# Mutating a minibinder against the chaperone NapD

The target is the chaperone NapD from Oryzomicrobium.

Target sequence: MNLASLVVRAQPAKMAVLRDALLAIPGTEIHAETEDGRMIVTLEDTPEQPVSAALTRVQQLEPVICVTLAYEHTEIEAASADASPLSAAAPASGATPESARKIQEA

Starting binder sequence: SSKSMVEVAEEAAEELKEELEEKGKKEKGEEMYKKALEYLEKDPEKALVEVAGMIPEVKKADS

Predicted complex (target, then binder):
């Protein structure tokens, strides 16, 4: 299952429009809103729409100034073997994909 | 909502820390909470980003 967590920045005057637009996107949850134009939002896969498509839709909404990704998880367990060139190059900076394969329950 | 970034970040960070503690991830929750609080005054937007990162940790603790 794919999951993304983000902070969405918008003009404060457009927060109500943004909220309505976000709630129309399957798999989207709003966890907090601020008076100064920020929202904490999560995106999850649904049968209708993957997280990657939902993220694109959020970035394209007119009220949105920018989106900051705080977290992104893609289903790369099988793909980490397949997508190793890109994933291997990126994860070396702090977390290793190999440790995630058999990390303990704890 | 009429809450500022600072208020939202502080309240959400505390709530999520408590959730992580309940799910057996007390050290992780305290670490992320402290990091979020470090940003509250100097970079409230960064504090919100840290808080947003705590939500997936709660969801992962459920699995």
């Amino acid at each position: 299952m794919n999951l993304a967590s983000l902070v969405v920045r918008a003009q404060p005057a457009k927060m109500a429009v943004l909220r309505d637009a976000l709630l129309a996107i399957p798999g989207t949850e709003i966890h907090a809103e601020t008076e100064d134009g920020r929202m904490i939002v999560t995106l999850e896969d649904t049968p209708e729409q993957p997280v990657s498509a939902a993220l694109t839709r959020v970035q394209q909404l007119e009220p949105v100034i920018c989106v900051t990704l705080a977290y992104e998880h893609t289903e790369i367990e099988a793909a980490s073997a397949d997508a190793s060139p890109l994933s291997a190059a990126a994860p070396a900076s702090g977390a290793t994909p190999e440790s995630a394969r058999k990390i303990q329950e704890a | 909502s009429s809450k500022s970034m600072v208020e939202v970040a502080e309240e959400a960070a505390e709530e999520l820390k408590e959730e992580l503690e309940e799910k057996g991830k007390k050290e992780k929750g305290e670490e992320m909470y402290k990091k979020a609080l470090e940003y509250l005054e100097k970079d409230p937007e960064k504090a919100l980003v840290e808080v947003a990162g705590m939500i997936p940790e709660v969801k992962k603790a459920d699995s």

All structures and outcomes here come from computational prediction, and none has been tested by experiment.

## Lys59Pro

Lys59Pro reduces predicted binding relative to the parent, meaning the best design so far. Lys59, in the binder's helix 3, lies against the target's Leu3 and forms salt bridges with its Glu29 and Glu44. Proline keeps none of these contacts. The lost charge pairing probably matters, and proline may also distort the helix.

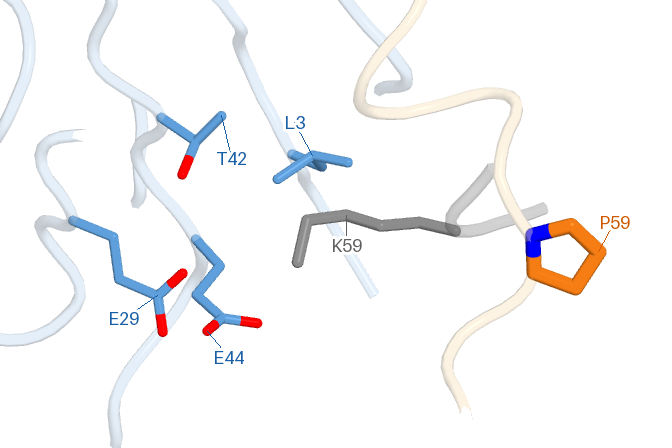
Lys59Pro near the target's Leu3, Glu29 and Glu44, with the old side chain gray, the new one orange and target residues blue. These views use one predicted model apiece and draw its polar contacts as dashes; some don't hold up in repeat predictions, and the text doesn't count them.

## Ala52Leu

Next comes Ala52Leu, which greatly diminishes modelled binding. Ala52, also in helix 3, hydrogen bonds through its backbone to the target's Ser5, whereas the mutant cannot be placed on NapD with confidence. So close an approach probably leaves no room for leucine.

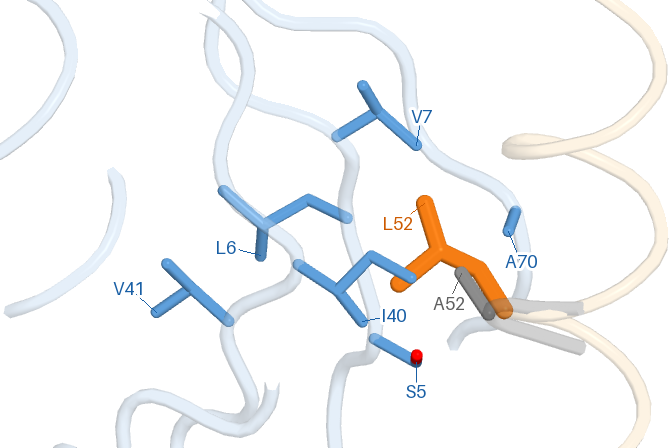
Ala52Leu laid onto the parent's pose, near the target's Ser5, Val7, Ile40 and Ala70.

## Lys17Arg and Gly53Gln

This double mutant's predicted binding is stronger than the parent's. Position 17, in helix 1, makes no lasting contact with either side chain. In helix 3, Gly53 only grazes the target's Ser5 and Ala70, while glutamine packs against Ala70 and hydrogen bonds to its backbone. That is a plausible source of the gain, though neither mutation is tested alone. Both carry forward.

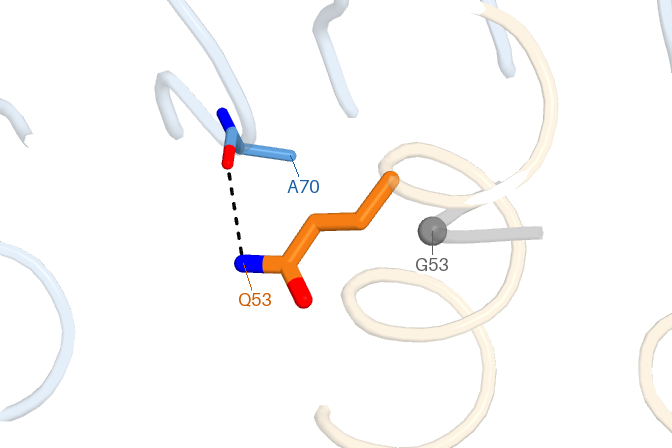
Gly53Gln beside the target's Ala70.

## Glu45Asp

With Glu45Asp, binding is expected to stay about the same. The shorter acid in helix 3 stops packing against the target's Arg38 but keeps the salt bridge to it, suggesting that charge matters more than reach. The binder's Met5 also gains a backbone hydrogen bond to the target's Asp36. The parent stays.

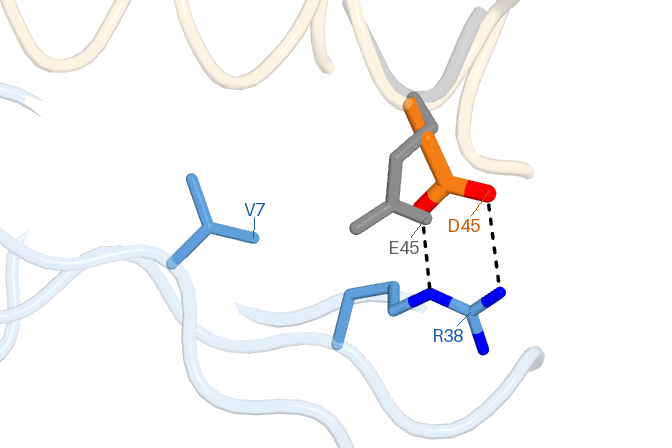
Glu45Asp with the target's Val7 and Arg38.

## Val8Tyr

Predicted binding goes down with Val8Tyr. Val8, in helix 1, rests on the target's Thr34, while tyrosine reaches its Ala32 and Ile40 instead. Elsewhere the binder's Met5 and Ala52 gain contacts, but its Pro56 loses the target's Leu3. The large ring may shift how the binder sits.

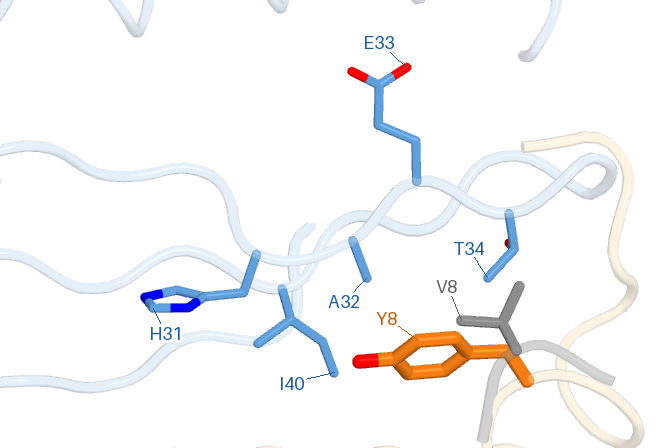
Val8Tyr among the target's Ala32, Thr34 and Ile40.

## Leu48Ser and Val49Leu

Together, these helix 3 mutations sharply lower predicted affinity. Leu48 packs against the target's Val7 and Arg38, but serine only brushes its Val7 and Ile40. Leucine at 49 keeps valine's contact with the target's Ala70 and adds Val7 and Thr68. Losing hydrophobic bulk at 48 seems the likelier cause, though crowding at 49 cannot be excluded.

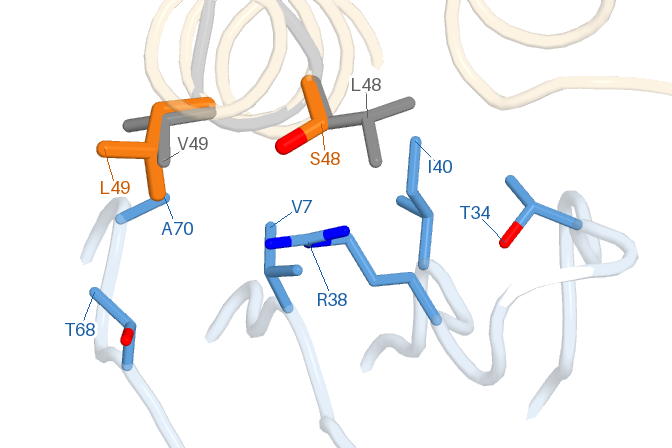
Leu48Ser and Val49Leu facing the target's Val7, Arg38, Thr68 and Ala70.

## Pro56Gly

Pro56Gly improves computed binding relative to the parent. Proline sits against the target's Leu3, Ser5 and Tyr71, which glycine hardly reaches. The binder's Leu48 also loses the target's Val7, but Glu57, Lys59 and Lys60 gain packing against NapD's Tyr71, Glu44 and His73, respectively. Removing proline may let the end of helix 3 settle onto the target. This mutant becomes the parent.

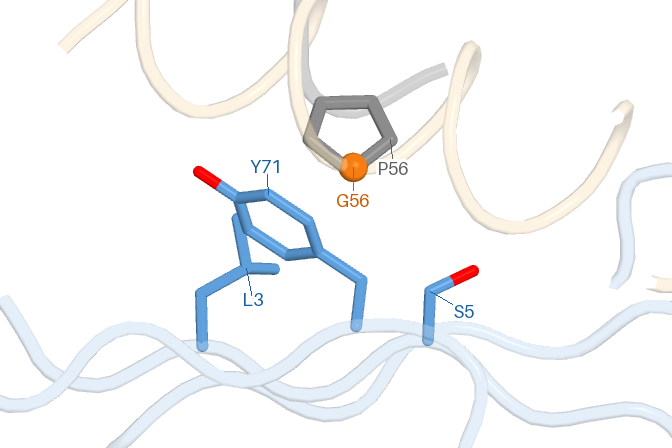
Pro56Gly near the target's Leu3, Ser5 and Tyr71.

## Glu57Lys

The charge reversal Glu57Lys diminishes predicted binding. Both side chains lie against the target's Tyr71, and the binder's Ala52 and Gln53 even gain contacts, so the contacts do not explain the drop. Another positive charge near the binder's Lys59 and Lys60 might be unfavorable.

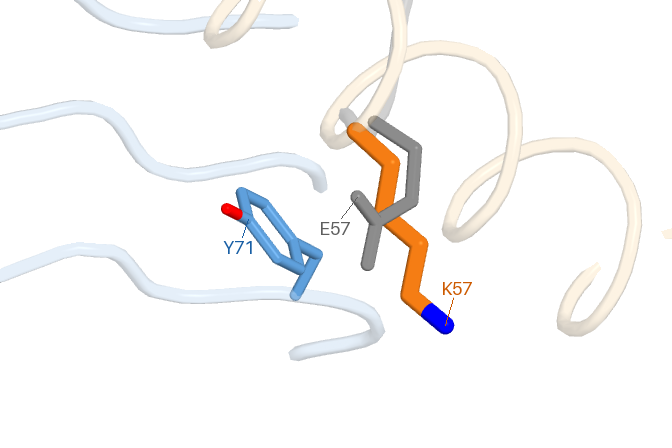
Glu57Lys beside the target's Tyr71.

## Lys3Pro and Lys60Val

This pair's modelled binding is on par with the parent's. Position 3, in the binder's N-terminal loop, keeps its backbone-to-backbone hydrogen bond with the target's Glu35. In helix 3, valine at 60 packs against the target's Tyr71 and His73 just as lysine does. Neither contact seems to need a positive charge, and the parent is kept.

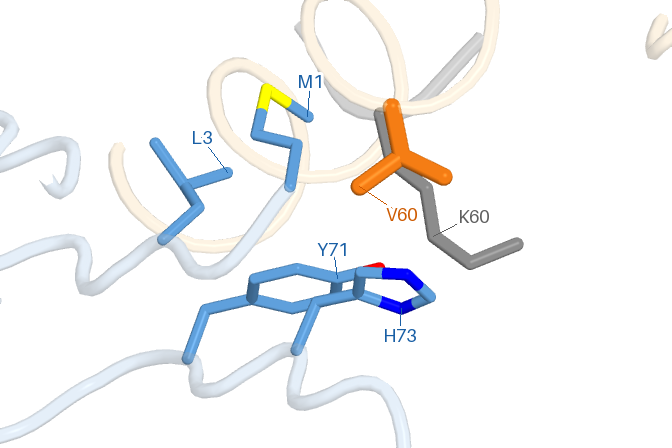
Lys60Val near the target's Tyr71 and His73.

## Lys3Tyr

For Lys3Tyr, binding is predicted to deteriorate. The backbone hydrogen bond to the target's Glu35 survives, so the contacts offer no explanation. Lost charge alone is an unlikely cause, since uncharged proline is tolerated in the preceding double mutant.

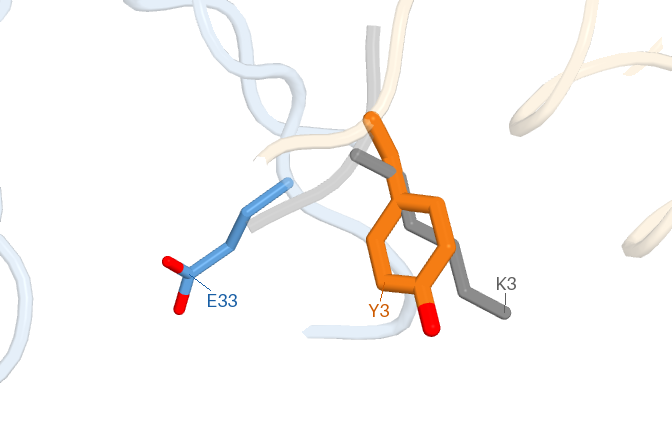
Lys3Tyr near the target's Glu33.

## Val8Lys

Computed binding falls steeply with Val8Lys. Lysine gives up valine's packing on the target's Thr34 and only skims Glu33. The binder's Ser2 and Lys3 lose their contacts with the target's Glu35, and its Met5 loses Asp36. Taken with the tyrosine result, this suggests that a compact hydrophobic residue at 8 helps seat the binder's N-terminal end.

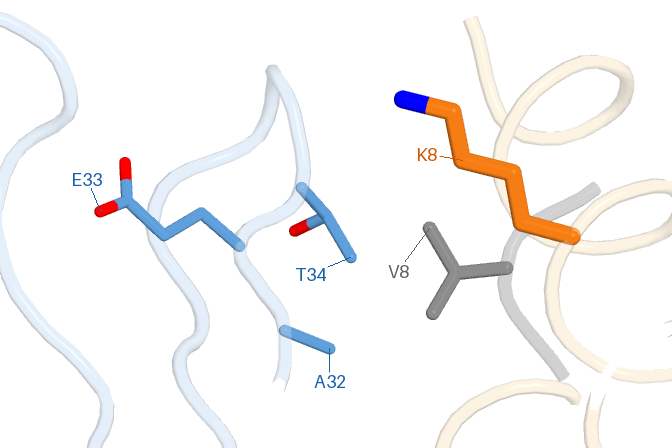
Val8Lys with the target's Ala32, Glu33 and Thr34.

## Ser2Leu

Ser2Leu leaves predicted affinity essentially unchanged. Serine, in the N-terminal loop, touches the target's Glu35, and leucine extends this to Glu33 and Thr34. Covering such polar residues with a hydrophobic side chain apparently earns little, and the mutation is not kept.

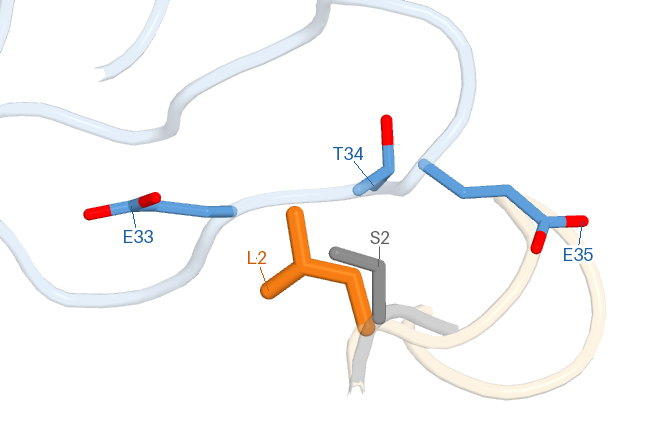
Ser2Leu along the target's Glu33, Thr34 and Glu35.

## Glu45Asp and Lys60Val

Combined, Glu45Asp and Lys60Val reduce modelled binding relative to the parent. Asp45 keeps the salt bridge to the target's Arg38, while Val60 retains the target's His73 and trades Tyr71 for Met1. The binder's Gln53 moves from the target's Ala70 to Tyr71, losing its hydrogen bond, and Ser2 loses the target's Glu35. These shifts may contribute, but cannot be pinned on either mutation.

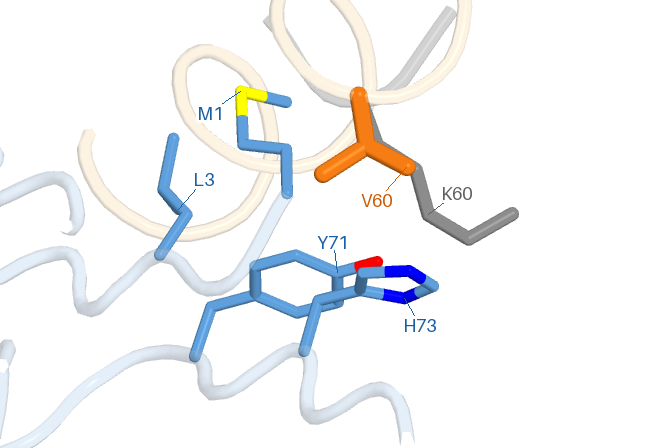
Lys60Val among the target's Met1, Tyr71 and His73.

## Val51Ile

Val51Ile, in helix 3, greatly diminishes predicted binding. Both side chains pack against the target's Ile40, but in the mutant the binder's Gln53 loses its hydrogen bond to the target's Ala70. The extra carbon may nudge the helix out of a tight fit, although the contacts hardly account for so large a drop.

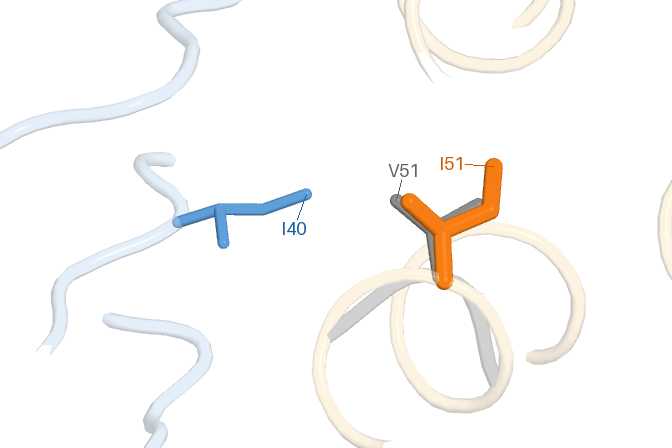
Val51Ile against the target's Ile40.

## Glu45Asp on the current parent

Tested alone on the parent that now carries Gly56, Glu45Asp gives predicted binding on par with it. The salt bridge to the target's Arg38 holds, and the binder's Met5 and Leu48 gain contacts with the target's Asp36 and Val7, respectively. Either acid appears to serve, and glutamate stays.

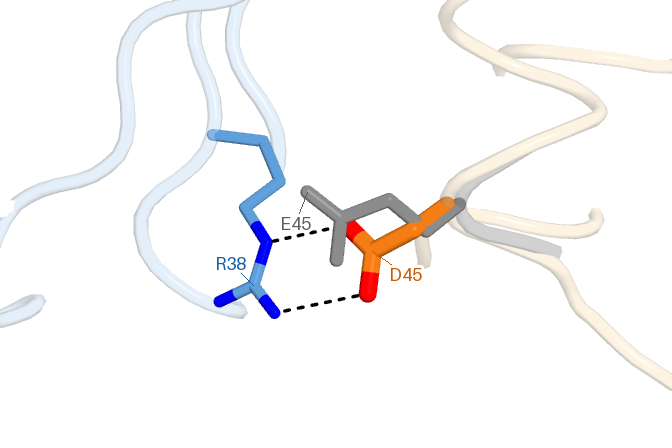
Glu45Asp beside the target's Arg38.

## Leu48Met and Ala52Met

For this double mutant, binding is expected to deteriorate severely. In the parent, Leu48 packs against the target's Thr34 and Arg38, and the backbone of Ala52 bonds to the target's Ser5. The mutant has no reliable bound arrangement. Crowding at 52 would fit the Ala52Leu result, but methionine at 48 may share the blame.

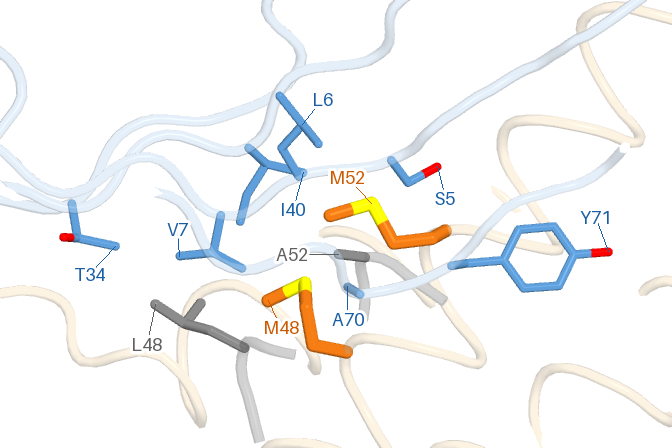
Leu48Met and Ala52Met near the target's Ser5, Val7, Thr34 and Ile40.

## Lys60Val

With Lys60Val alone, predicted binding stays put. Valine keeps the target's His73 and swaps Tyr71 for Met1 and Leu3. Among other shifts, the binder's Gln53 loses its hydrogen bond to the target's Ala70, so that loss alone probably cannot explain the earlier drops. Lys60Val and Glu45Asp are thus tolerated singly but not together. Lysine stays.

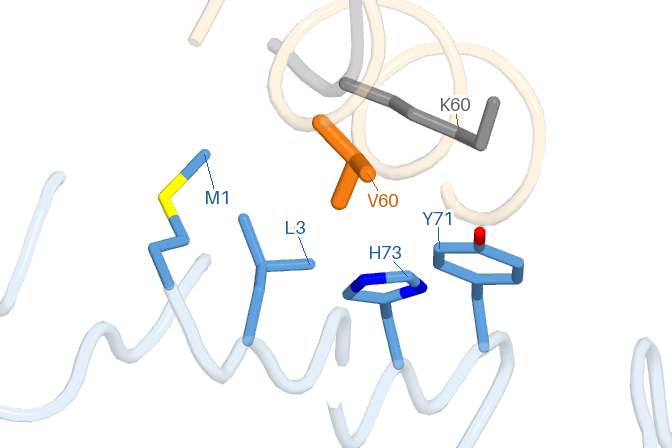
Lys60Val with the target's Met1, Leu3, Tyr71 and His73.

## Lys3Pro

On its own, Lys3Pro keeps predicted affinity about level. The backbone hydrogen bond to the target's Glu35 persists, which suggests that this contact does not need the lysine side chain. The parent is retained.

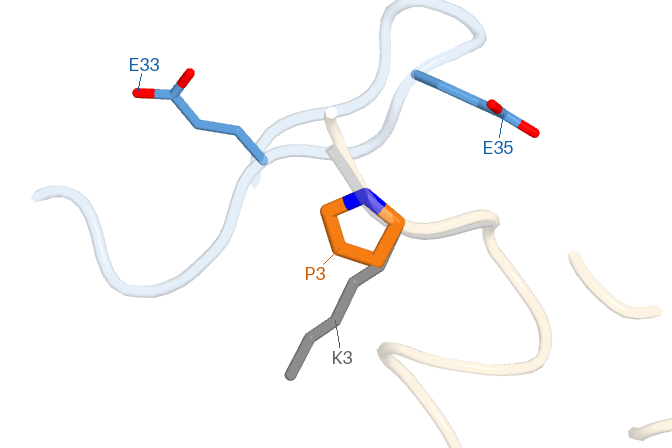
Lys3Pro near the target's Glu33 and Glu35.

## The final design

The best design carries Lys17Arg, Gly53Gln and Pro56Gly. It is predicted to bind far better than the starting binder, with a confidently modelled interface.

Final sequence: SSKSMVEVAEEAAEELREELEEKGKKEKGEEMYKKALEYLEKDPEKALVEVAQMIGEVKKADS

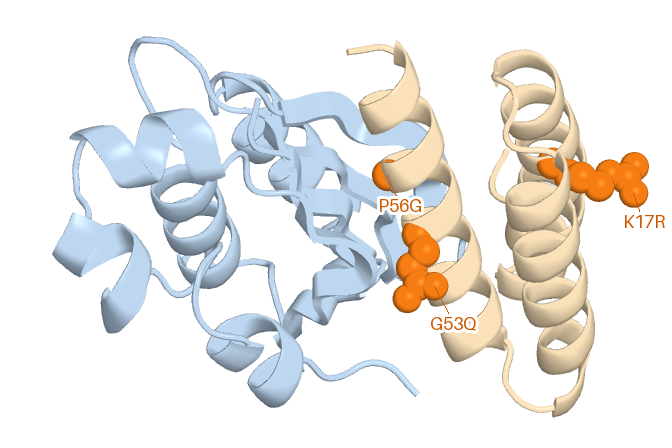
The final complex, with NapD pale blue, the binder pale orange and side chains that differ from the start as orange spheres.

## What NapD wants from a binder

The predictions favor a helix fitted closely against NapD's strands, with binder positions 48 to 53 at its core. They favor leucine at 48 and valine at 49, though these are only changed in double mutants. Valine suits position 51, against the target's Ile40, and alanine suits 52, beside its Ser5. Glutamine at 53 can reach the backbone of the target's Ala70, and glycine is preferred to proline at 56.

Around this core, the favored charges complement the target's: an acid at binder position 45 for NapD's Arg38, and lysine at 59 for its Glu29 and Glu44. In helix 1, a compact valine at 8 suits the target's Thr34. Binder positions 2, 3 and 60 accept some substitutions, without a predicted gain.

The predictions disfavor larger side chains at binder positions 8, 51 and 52, proline at 59, lysine at 57 and tyrosine at 3. They also warn against assuming that extra contacts mean tighter binding, or that two individually harmless mutations stay harmless together.